User: The target is the addiction module toxin RelE from Burkholderiales: MTWNVVYFNDQVKREVFELPDGILASYLRLVDIMEEFGADLRMPHSRAMGDGLFELRPRGEEGIGRVFYCMHVNRQVVVLHSFVKKTQETPRNELSKARKRLKEVQRSKEVVRNG

The starting binder is this nanobody: EVQLVESGGGLVQAGGSLRLSCAASGFTFSKYAMGWYRQAPGKQRVVVASIISDGYTVYPDSVKGRFTISRDNAKNTVYLQMNSLKPEDTAVYYCAKKSWEGGRKQLHWGQGTQVTVSS

Here is the predicted structure of the unmutated complex.
């Protein structure tokens, strides 16, 4: 029983893979856990944000990344948005961007093809 | 050269315990995620435990509460403590190193150690 991590679009995928090396390495390890064990990660690595939105928290020597995602049909984890945290609070524009994309994914009953 | 050598397998009665060890060499052990996998006869190899470099551990429901993965970075060794063993746990158990090279996931396997649980 496997889960697949996919990306909302090519831009989201590029932005994730442009995260600083240590943060990206941490992200890849967390994605592996989700693909092998399922998307039910817990603190400190994931936080529920309400309304089906979740936040991965990959940590490297460069700081802490934030990767917003949701669960979708056919055991997909859809990555919606990423950034490097500069403050304790998530900036409202980053959260708003992720929530808009969440609604687009939730309106679809088809699998997301951008992997 | 990456080398992983599993040990500690054997025959045990249901309800019993075993501790598997995996001695690692040829890489900076503390920087890599490690896992334990098992393969029963005629079945696919499946994950039973994972541990990442910061010590976070994950288990499938079938072994959660019974199996514990741990690591000793000073000894370059990863362990699997298996308690309350059931006949269904009978399999060859493999240690694995997880890495990402050129963006591609790589798994390096040991030779495996047999665990047989009798009723």
């Amino acid at each position: 029983m496997t889960w697949n991590v996919v990306y909302f679009n090519d831009q989201v995928k590029r932005e994730v893979f442009e995260l600083p090396d240590g943060i990206l390495a941490s992200y890849l390890r967390l994605v592996d856990i989700m693909e092998e064990f399922g998307a039910d990660l817990r603190m400190p690595h994931s936080r529920a944000m309400g309304d089906g939105l979740f936040e991965l928290r990959p940590r490297g020597e460069e700081g802490i990344g934030r990767v917003f995602y949701c669960m979708h049909v056919n055991r997909q984890v859809v990555v919606l948005h990423s950034f490097v945290k500069k403050t304790q609070e998530t900036p409202r524009n980053e959260l708003s961007k992720a929530r808009k994309r969440l609604k687009e994914v939730q309106r679809s009953k088809e699998v997301v093809r951008n992997g | 050269e990456v080398q992983l050598v599993e040990s500690g397998g054997g025959l045990v009665q249901a309800g019993g315990s075993l501790r598997l060890s995996c001695a690692a060499s040829g890489f900076t052990f503390s920087k890599y995620a490690m896992g334990w996998y098992r393969q029963a006869p005629g079945k696919q190899r499946v994950v039973v435990a994972s541990i990442i470099s910061d010590g976070y551990t994950v288990y499938p429901d079938s072994v959660k509460g019974r199996f514990t993965i741990s690591r000793d970075n000073a000894k370059n060794t990863v362990y699997l403590q298996m308690n309350s063993l059931k006949p269904e746990d009978t399999a060859v158990y493999y240690c694995a190193k997880k890495s990402w090279e050129g963006g591609r996931k790589q798994l390096h396997w040991g030779q495996g150690t047999q665990v047989t649980v009798s009723s």

Where do they meet?

Expert: Every structure and binding outcome here comes from a predictive model rather than an assay. Numbering runs sequentially along each chain, without an antibody scheme.

The nanobody covers a mostly helical patch. Its CDR3 residues Lys98 and Lys105 form salt bridges with target Asp32 and Glu36, while its Trp100 rests on target Leu28, Arg29 and Asp32. Binder Val47, Ser50, Val58 and Pro60 surround target Phe37, and CDR2 also reaches target Arg42 and His45.

User: With the start as the running best, what does T57D + Y59D + K105N do?

Expert: It is predicted to impair binding. No reliable pose emerges, but removing binder Lys105 and adding acids plausibly suits this acidic patch poorly.

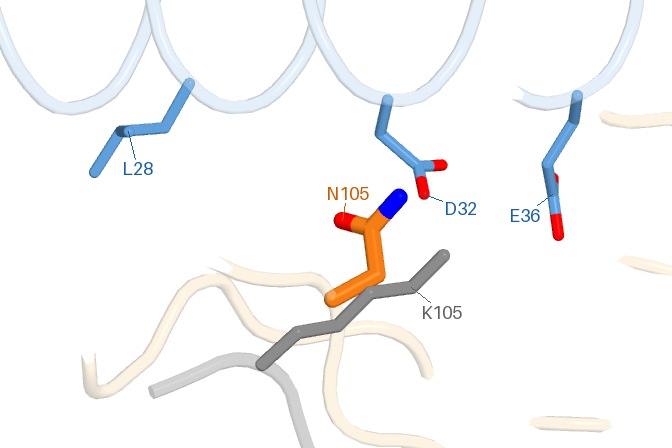
K105N on the earlier pose, with the old side chain gray, the new one orange, and target Leu28, Asp32 and Glu36 blue. Dashes in these pictures mark polar contacts in a single prediction; the text goes by what most predictions agree on, which may be fewer bonds.

User: And D54Q + V58T + Y59V?

Expert: Predicted affinity is lower, so the start stays. Binder Asp54 normally hydrogen-bonds to target His45, and binder Val58 covers target Ile33 and Phe37. Polar threonine may suit that greasy spot less, though the candidate cannot be placed with confidence.

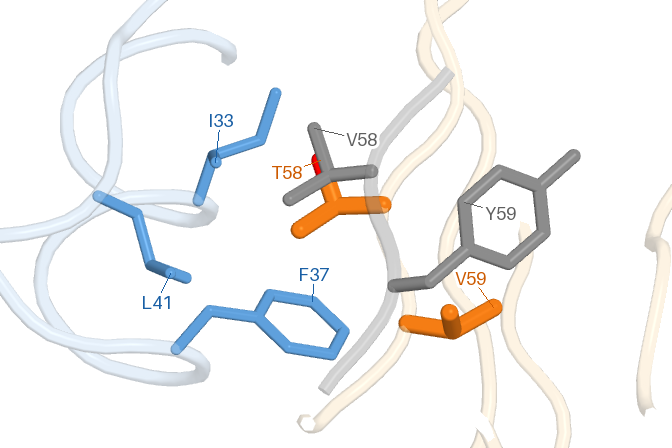
V58T and Y59V beside target Ile33, Phe37 and Leu41.

User: What about A33D + W100Y?

Expert: The modelled interaction gets much stronger, making this the running best. Binder Ala33 only grazes target Arg29, whereas Asp33 forms a salt bridge with it. Binder Tyr100 keeps the tryptophan's partners, adds target Ala25 and hydrogen-bonds to target Asp32. Either mutation could drive the gain.

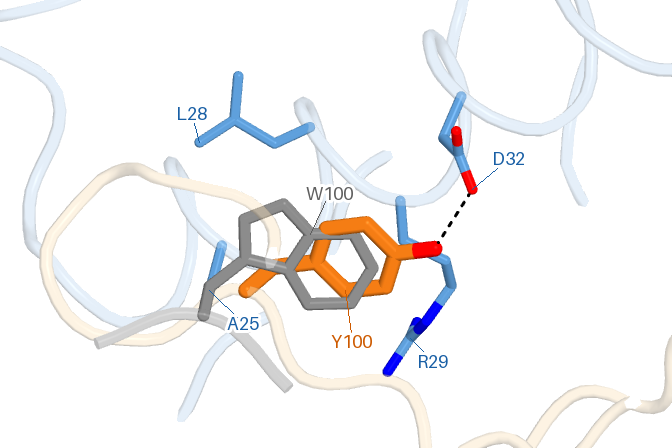
W100Y on the new pose, with target Ala25, Leu28, Arg29 and Asp32.

User: How does I52Y + W100Y's reversal, Y100W, fare?

Expert: The pair is predicted to improve binding and is carried forward. Binder Tyr52 keeps isoleucine's contacts with target Arg29 and Ile33, leaves His45 and hydrogen-bonds to Asp32, perhaps replacing the bond from binder Tyr100. The restored Trp100 lies against target Leu28 and Val31. The pose shifts, and binder Asp54 takes over from Asp33 as the partner of target Arg29.

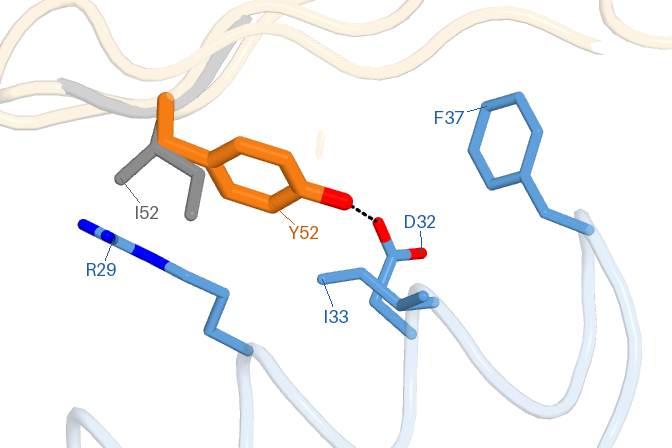
I52Y on the new pose, with target Arg29, Asp32, Ile33 and Phe37.

User: What happens with D33A + R104E?

Expert: Predicted affinity is about the same, so neither is kept. Binder Asp33 now has no lasting contact to lose. Binder Glu104 pairs with target Lys13, where arginine only brushes target Gly115, but the added bridge brings no evident net gain.

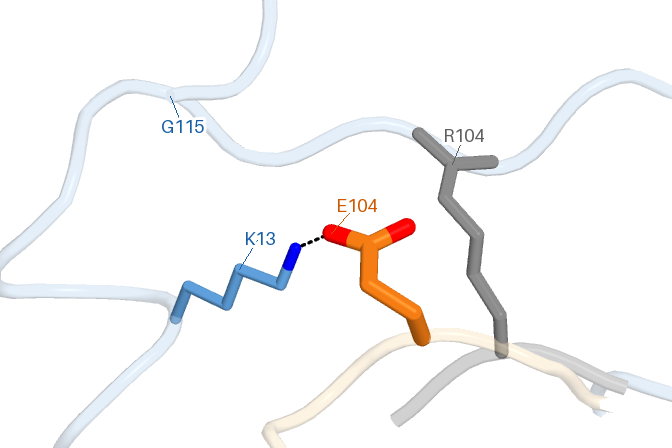
R104E with target Lys13 and Gly115.

User: And D33N + Y52I?

Expert: This is expected to be a much weaker binder. Binder Ile52 holds only target Ile33, and binder Asp54 loses target Arg29. New hydrogen bonds from binder Asn33 to target Asp32 and the Arg29 backbone apparently cannot compensate.

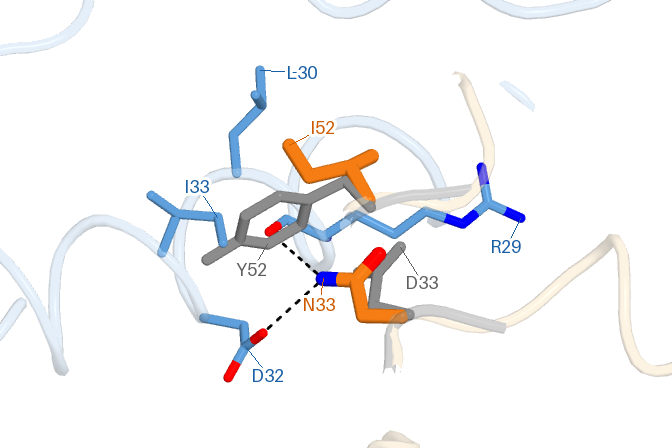
Y52I and D33N on the new pose, with target Arg29, Leu30, Asp32 and Ile33.

User: What does G102R + K105Y do?

Expert: Predicted affinity is far lower, and there is no dependable pose. In the running best, binder Gly102 hardly meets the target, while binder Lys105 bridges target Asp32, Glu35 and Glu36. Losing that charge is a likely cause, though the bulky arginine may contribute.

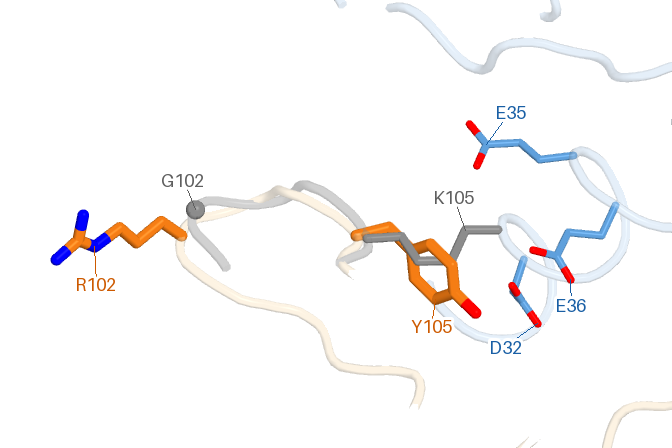
K105Y and G102R on the earlier pose, with target Asp32, Glu35 and Glu36.

User: How about Y52L + V58A + W100Y?

Expert: The modelled interaction gets weaker. In a shifted pose, binder Leu52 loses target Arg29 and Asp32, and the shorter Ala58 loses target Ile33. Binder Tyr100 bonds to target Asp32 and binder Asp33 regains target Arg29, seemingly too little to offset the lost packing.

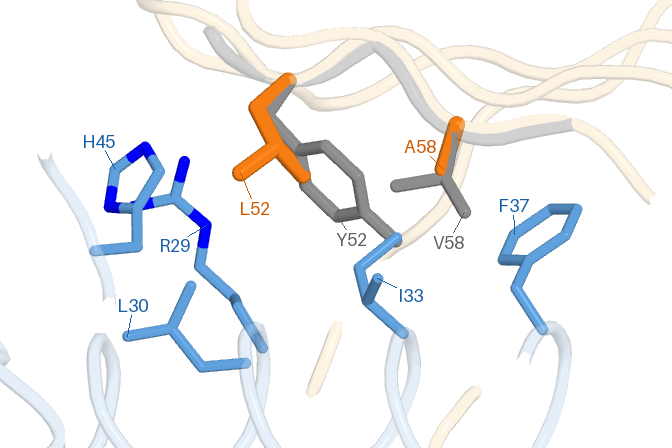
Y52L and V58A on the new pose, with target Arg29, Ile33, Phe37 and His45.

User: And Y56I + K105Y?

Expert: It is predicted to impair binding severely. Binder Tyr105 lies against target Arg29 and Asp32, but a neutral ring cannot replace lysine's salt bridges. Binder position 56 gives up only glancing contacts, so the missing charge is the likelier explanation.

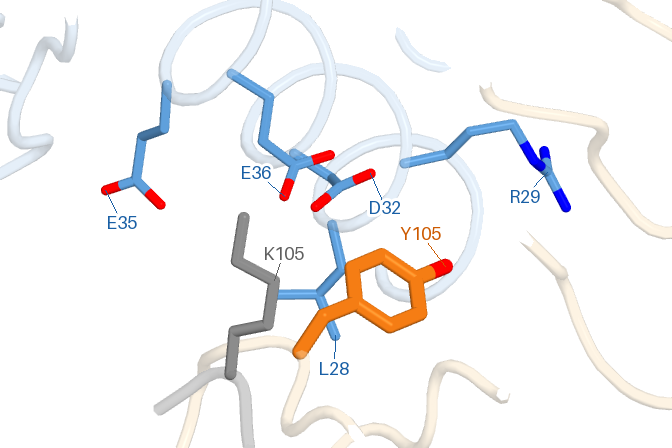
K105Y among target Leu28, Arg29, Asp32, Glu35 and Glu36.

User: What comes of S50R + L107F?

Expert: The modelled interaction gets much weaker. Binder Arg50 stays on target Phe37 and bridges target Asp32 and Glu36, but binder Lys105 loses those same acids. The two cations may compete. Binder Phe107, like leucine, only skims target Glu36.

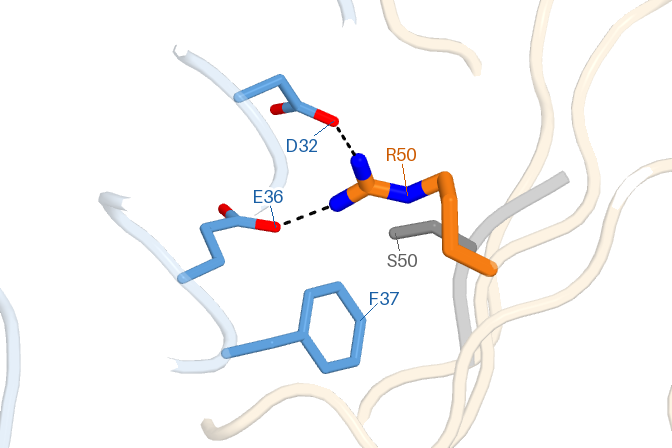
S50R with target Asp32, Glu36 and Phe37.

User: What about Y52H + K105N?

Expert: A far weaker binder is expected, with no trustworthy pose. Both replaced residues engage target Asp32 in the running best. Shorter histidine and uncharged asparagine probably serve that acid poorly, but their effects cannot be separated.

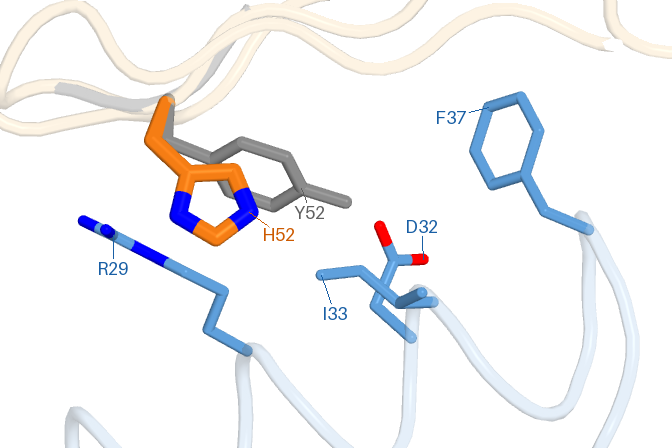
Y52H on the earlier pose, with target Arg29, Asp32, Ile33 and Phe37.

User: And S53T + R104D + L107Y?

Expert: Predicted affinity is higher, and this becomes the running best. Binder Tyr107 gives target Glu36 a hydrogen bond that leucine cannot, and binder Ser50 gains one to the same acid. Binder Asp104 bridges target Lys13, while binder Thr53 just brushes target Arg29. The earlier Glu104 candidate makes a similar bridge without net benefit, which points toward Tyr107 without isolating it.

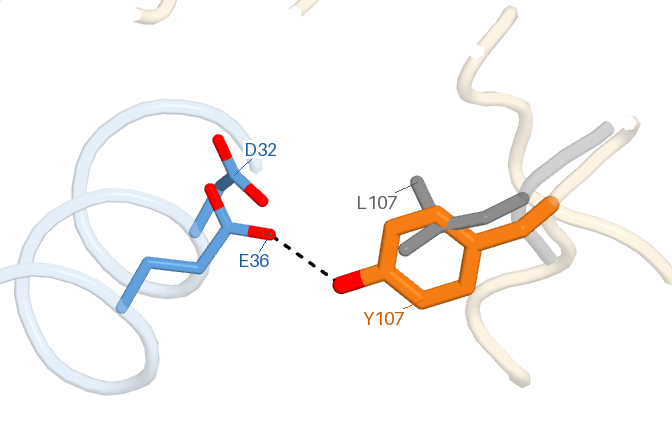
L107Y beside target Asp32 and Glu36.

User: How does K98N + K105Y fare?

Expert: It is predicted to impair binding greatly. No convincing pose is found, but these mutations remove both binder lysines facing target Asp32, Glu35 and Glu36, presumably leaving that cluster without countercharge.

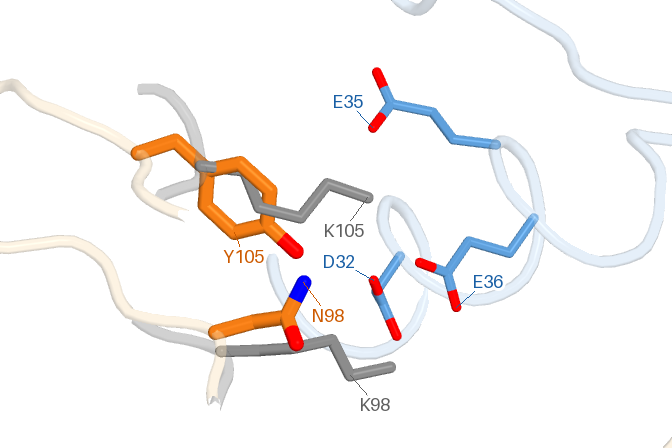
K105Y and K98N on the earlier pose, with target Asp32, Glu35 and Glu36.

User: What does S50V + K105A do?

Expert: Predicted affinity is much lower. Binder Val50 still touches target Phe37 but lacks serine's hydroxyl for target Glu36. Binder Ala105 loses the bridges to target Asp32 and Glu35, and binder Asp104 parts from target Lys13. These polar losses probably add up.

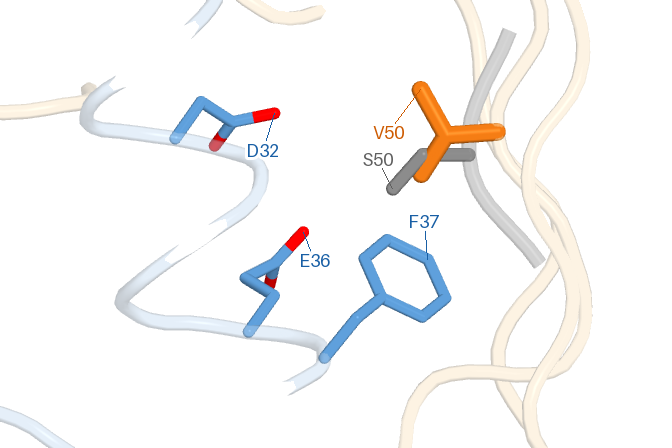
S50V with target Asp32, Glu36 and Phe37.

User: And T53E + D54Y?

Expert: This is expected to be a weaker binder. Binder Glu53 takes over the bridge to target Arg29, binder Tyr54 finds no stable partner, and binder Ser50 loses its bond to target Glu36. Moving the acid along the loop seems an unequal trade.

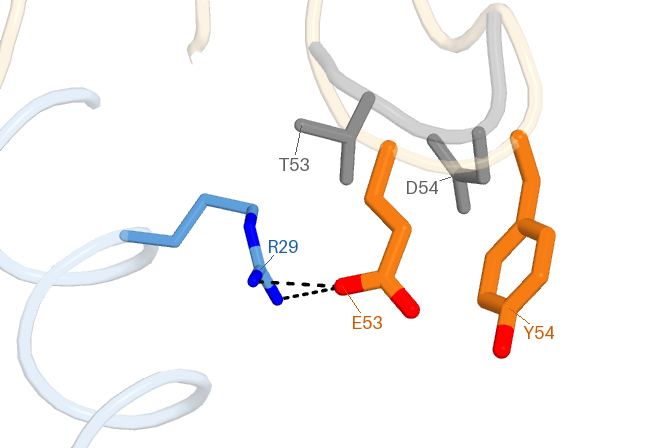
T53E and D54Y on the new pose, with target Arg29.

User: How about V58A + Y107F?

Expert: The modelled interaction weakens. Binder Ala58 keeps target Phe37 but falls short of Ile33, and binder Phe107 lacks the hydroxyl that bonds to target Glu36. Either loss could be responsible.

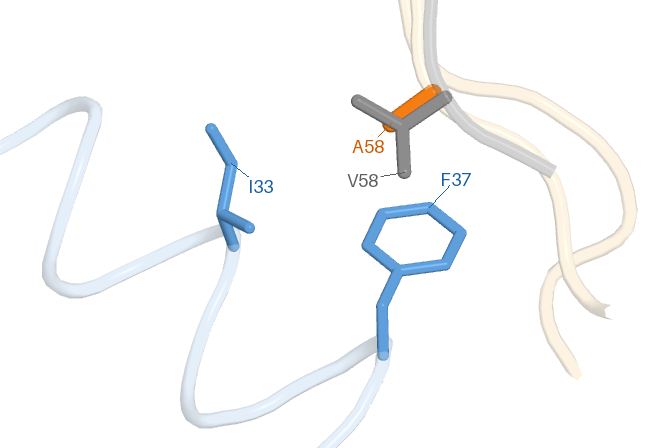
V58A beside target Ile33 and Phe37.

User: What happens with V58W + Y107I?

Expert: Predicted affinity drops sharply. Binder Trp58 touches target Ile33 and Phe37 as valine does, but target Glu36 loses its bonds to binder positions 50, 98 and 107. Isoleucine's side chain cannot hydrogen-bond, and the large tryptophan may disturb the fit nearby.

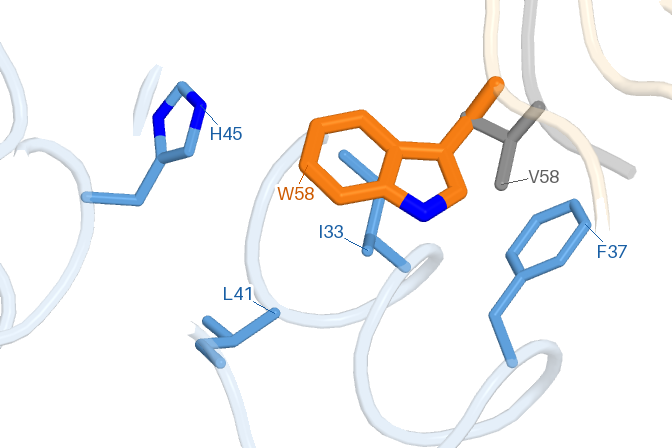
V58W with target Ile33, Phe37, Leu41 and His45.

User: And Y52D + G103N + Y107F?

Expert: The modelled interaction becomes far weaker. Binder Asp52 abandons target Arg29, Asp32 and Ile33, possibly repelled by the acidic patch, and merely grazes target His45. The pose shifts, binder Asp54 loses target Arg29, and binder positions 50 and 107 stop bonding to target Glu36. Binder Asn103 makes no lasting contact.

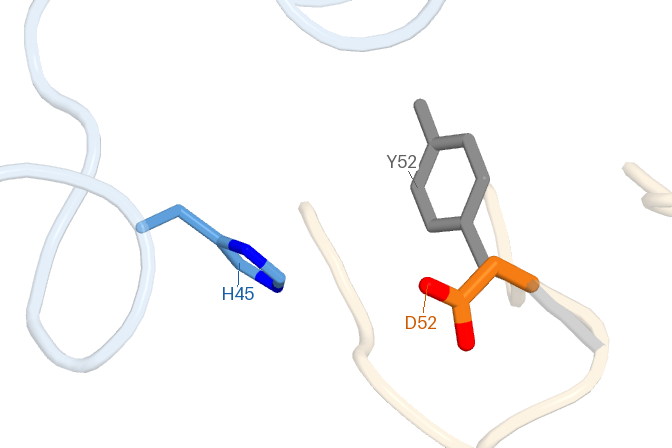
Y52D on the new pose, with target His45.

User: What about S50K + Y52F + Y107P?

Expert: It is expected to be a much weaker binder, and its placement is uncertain. Each mutation removes a hydroxyl that bonds to target Asp32 or Glu36, and proline may also distort the binder's backbone.

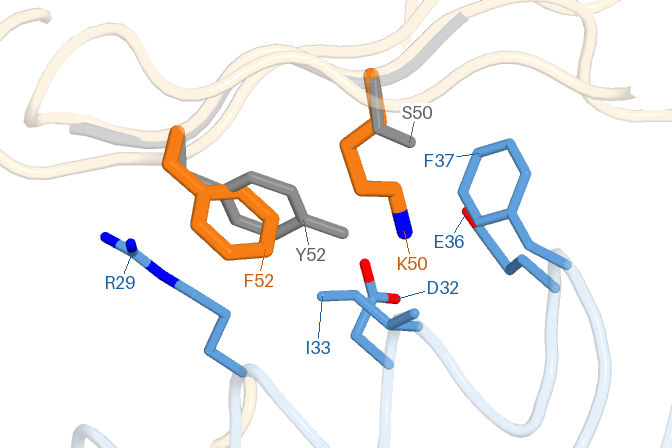
Y52F and S50K on the earlier pose, with target Arg29, Asp32, Ile33, Glu36 and Phe37.

User: Which candidate is best overall?

Expert: The one carrying A33D + I52Y + S53T + R104D + L107Y: EVQLVESGGGLVQAGGSLRLSCAASGFTFSKYDMGWYRQAPGKQRVVVASIYTDGYTVYPDSVKGRFTISRDNAKNTVYLQMNSLKPEDTAVYYCAKKSWEGGDKQYHWGQGTQVTVSS

Its predicted affinity is far higher than the start's, with moderate confidence in the modelled interface.

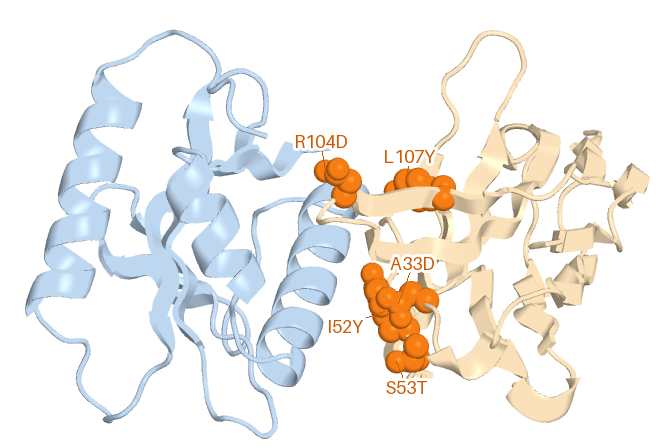
The whole final complex, with the target pale blue, the binder pale orange and side chains differing from the start as orange spheres.

User: What does this target want from a binder?

Expert: The predictions favor positive charges and hydroxyls placed around target Asp32, Glu35 and Glu36. Binder Lys98 and Lys105 supply the salt bridges, and binder Tyr37, Ser50, Tyr52 and Tyr107 the hydrogen bonds. Acids belong opposite the target's basic residues: binder Asp54 at target Arg29 and, with less evident benefit, binder Asp104 at target Lys13.

They also favor compact nonpolar cover for target Phe37 from binder Val47, Val58 and Pro60, with Val58 reaching target Ile33, and an aromatic residue at binder position 100 against target Leu28.

Because the mutations come in groups, rules for single positions remain inferences. Still, the predictions argue against replacing binder Lys105 or Tyr52, dropping the hydroxyl at 50 or 107, putting a long cation at 50, or making position 58 smaller, polar or much larger.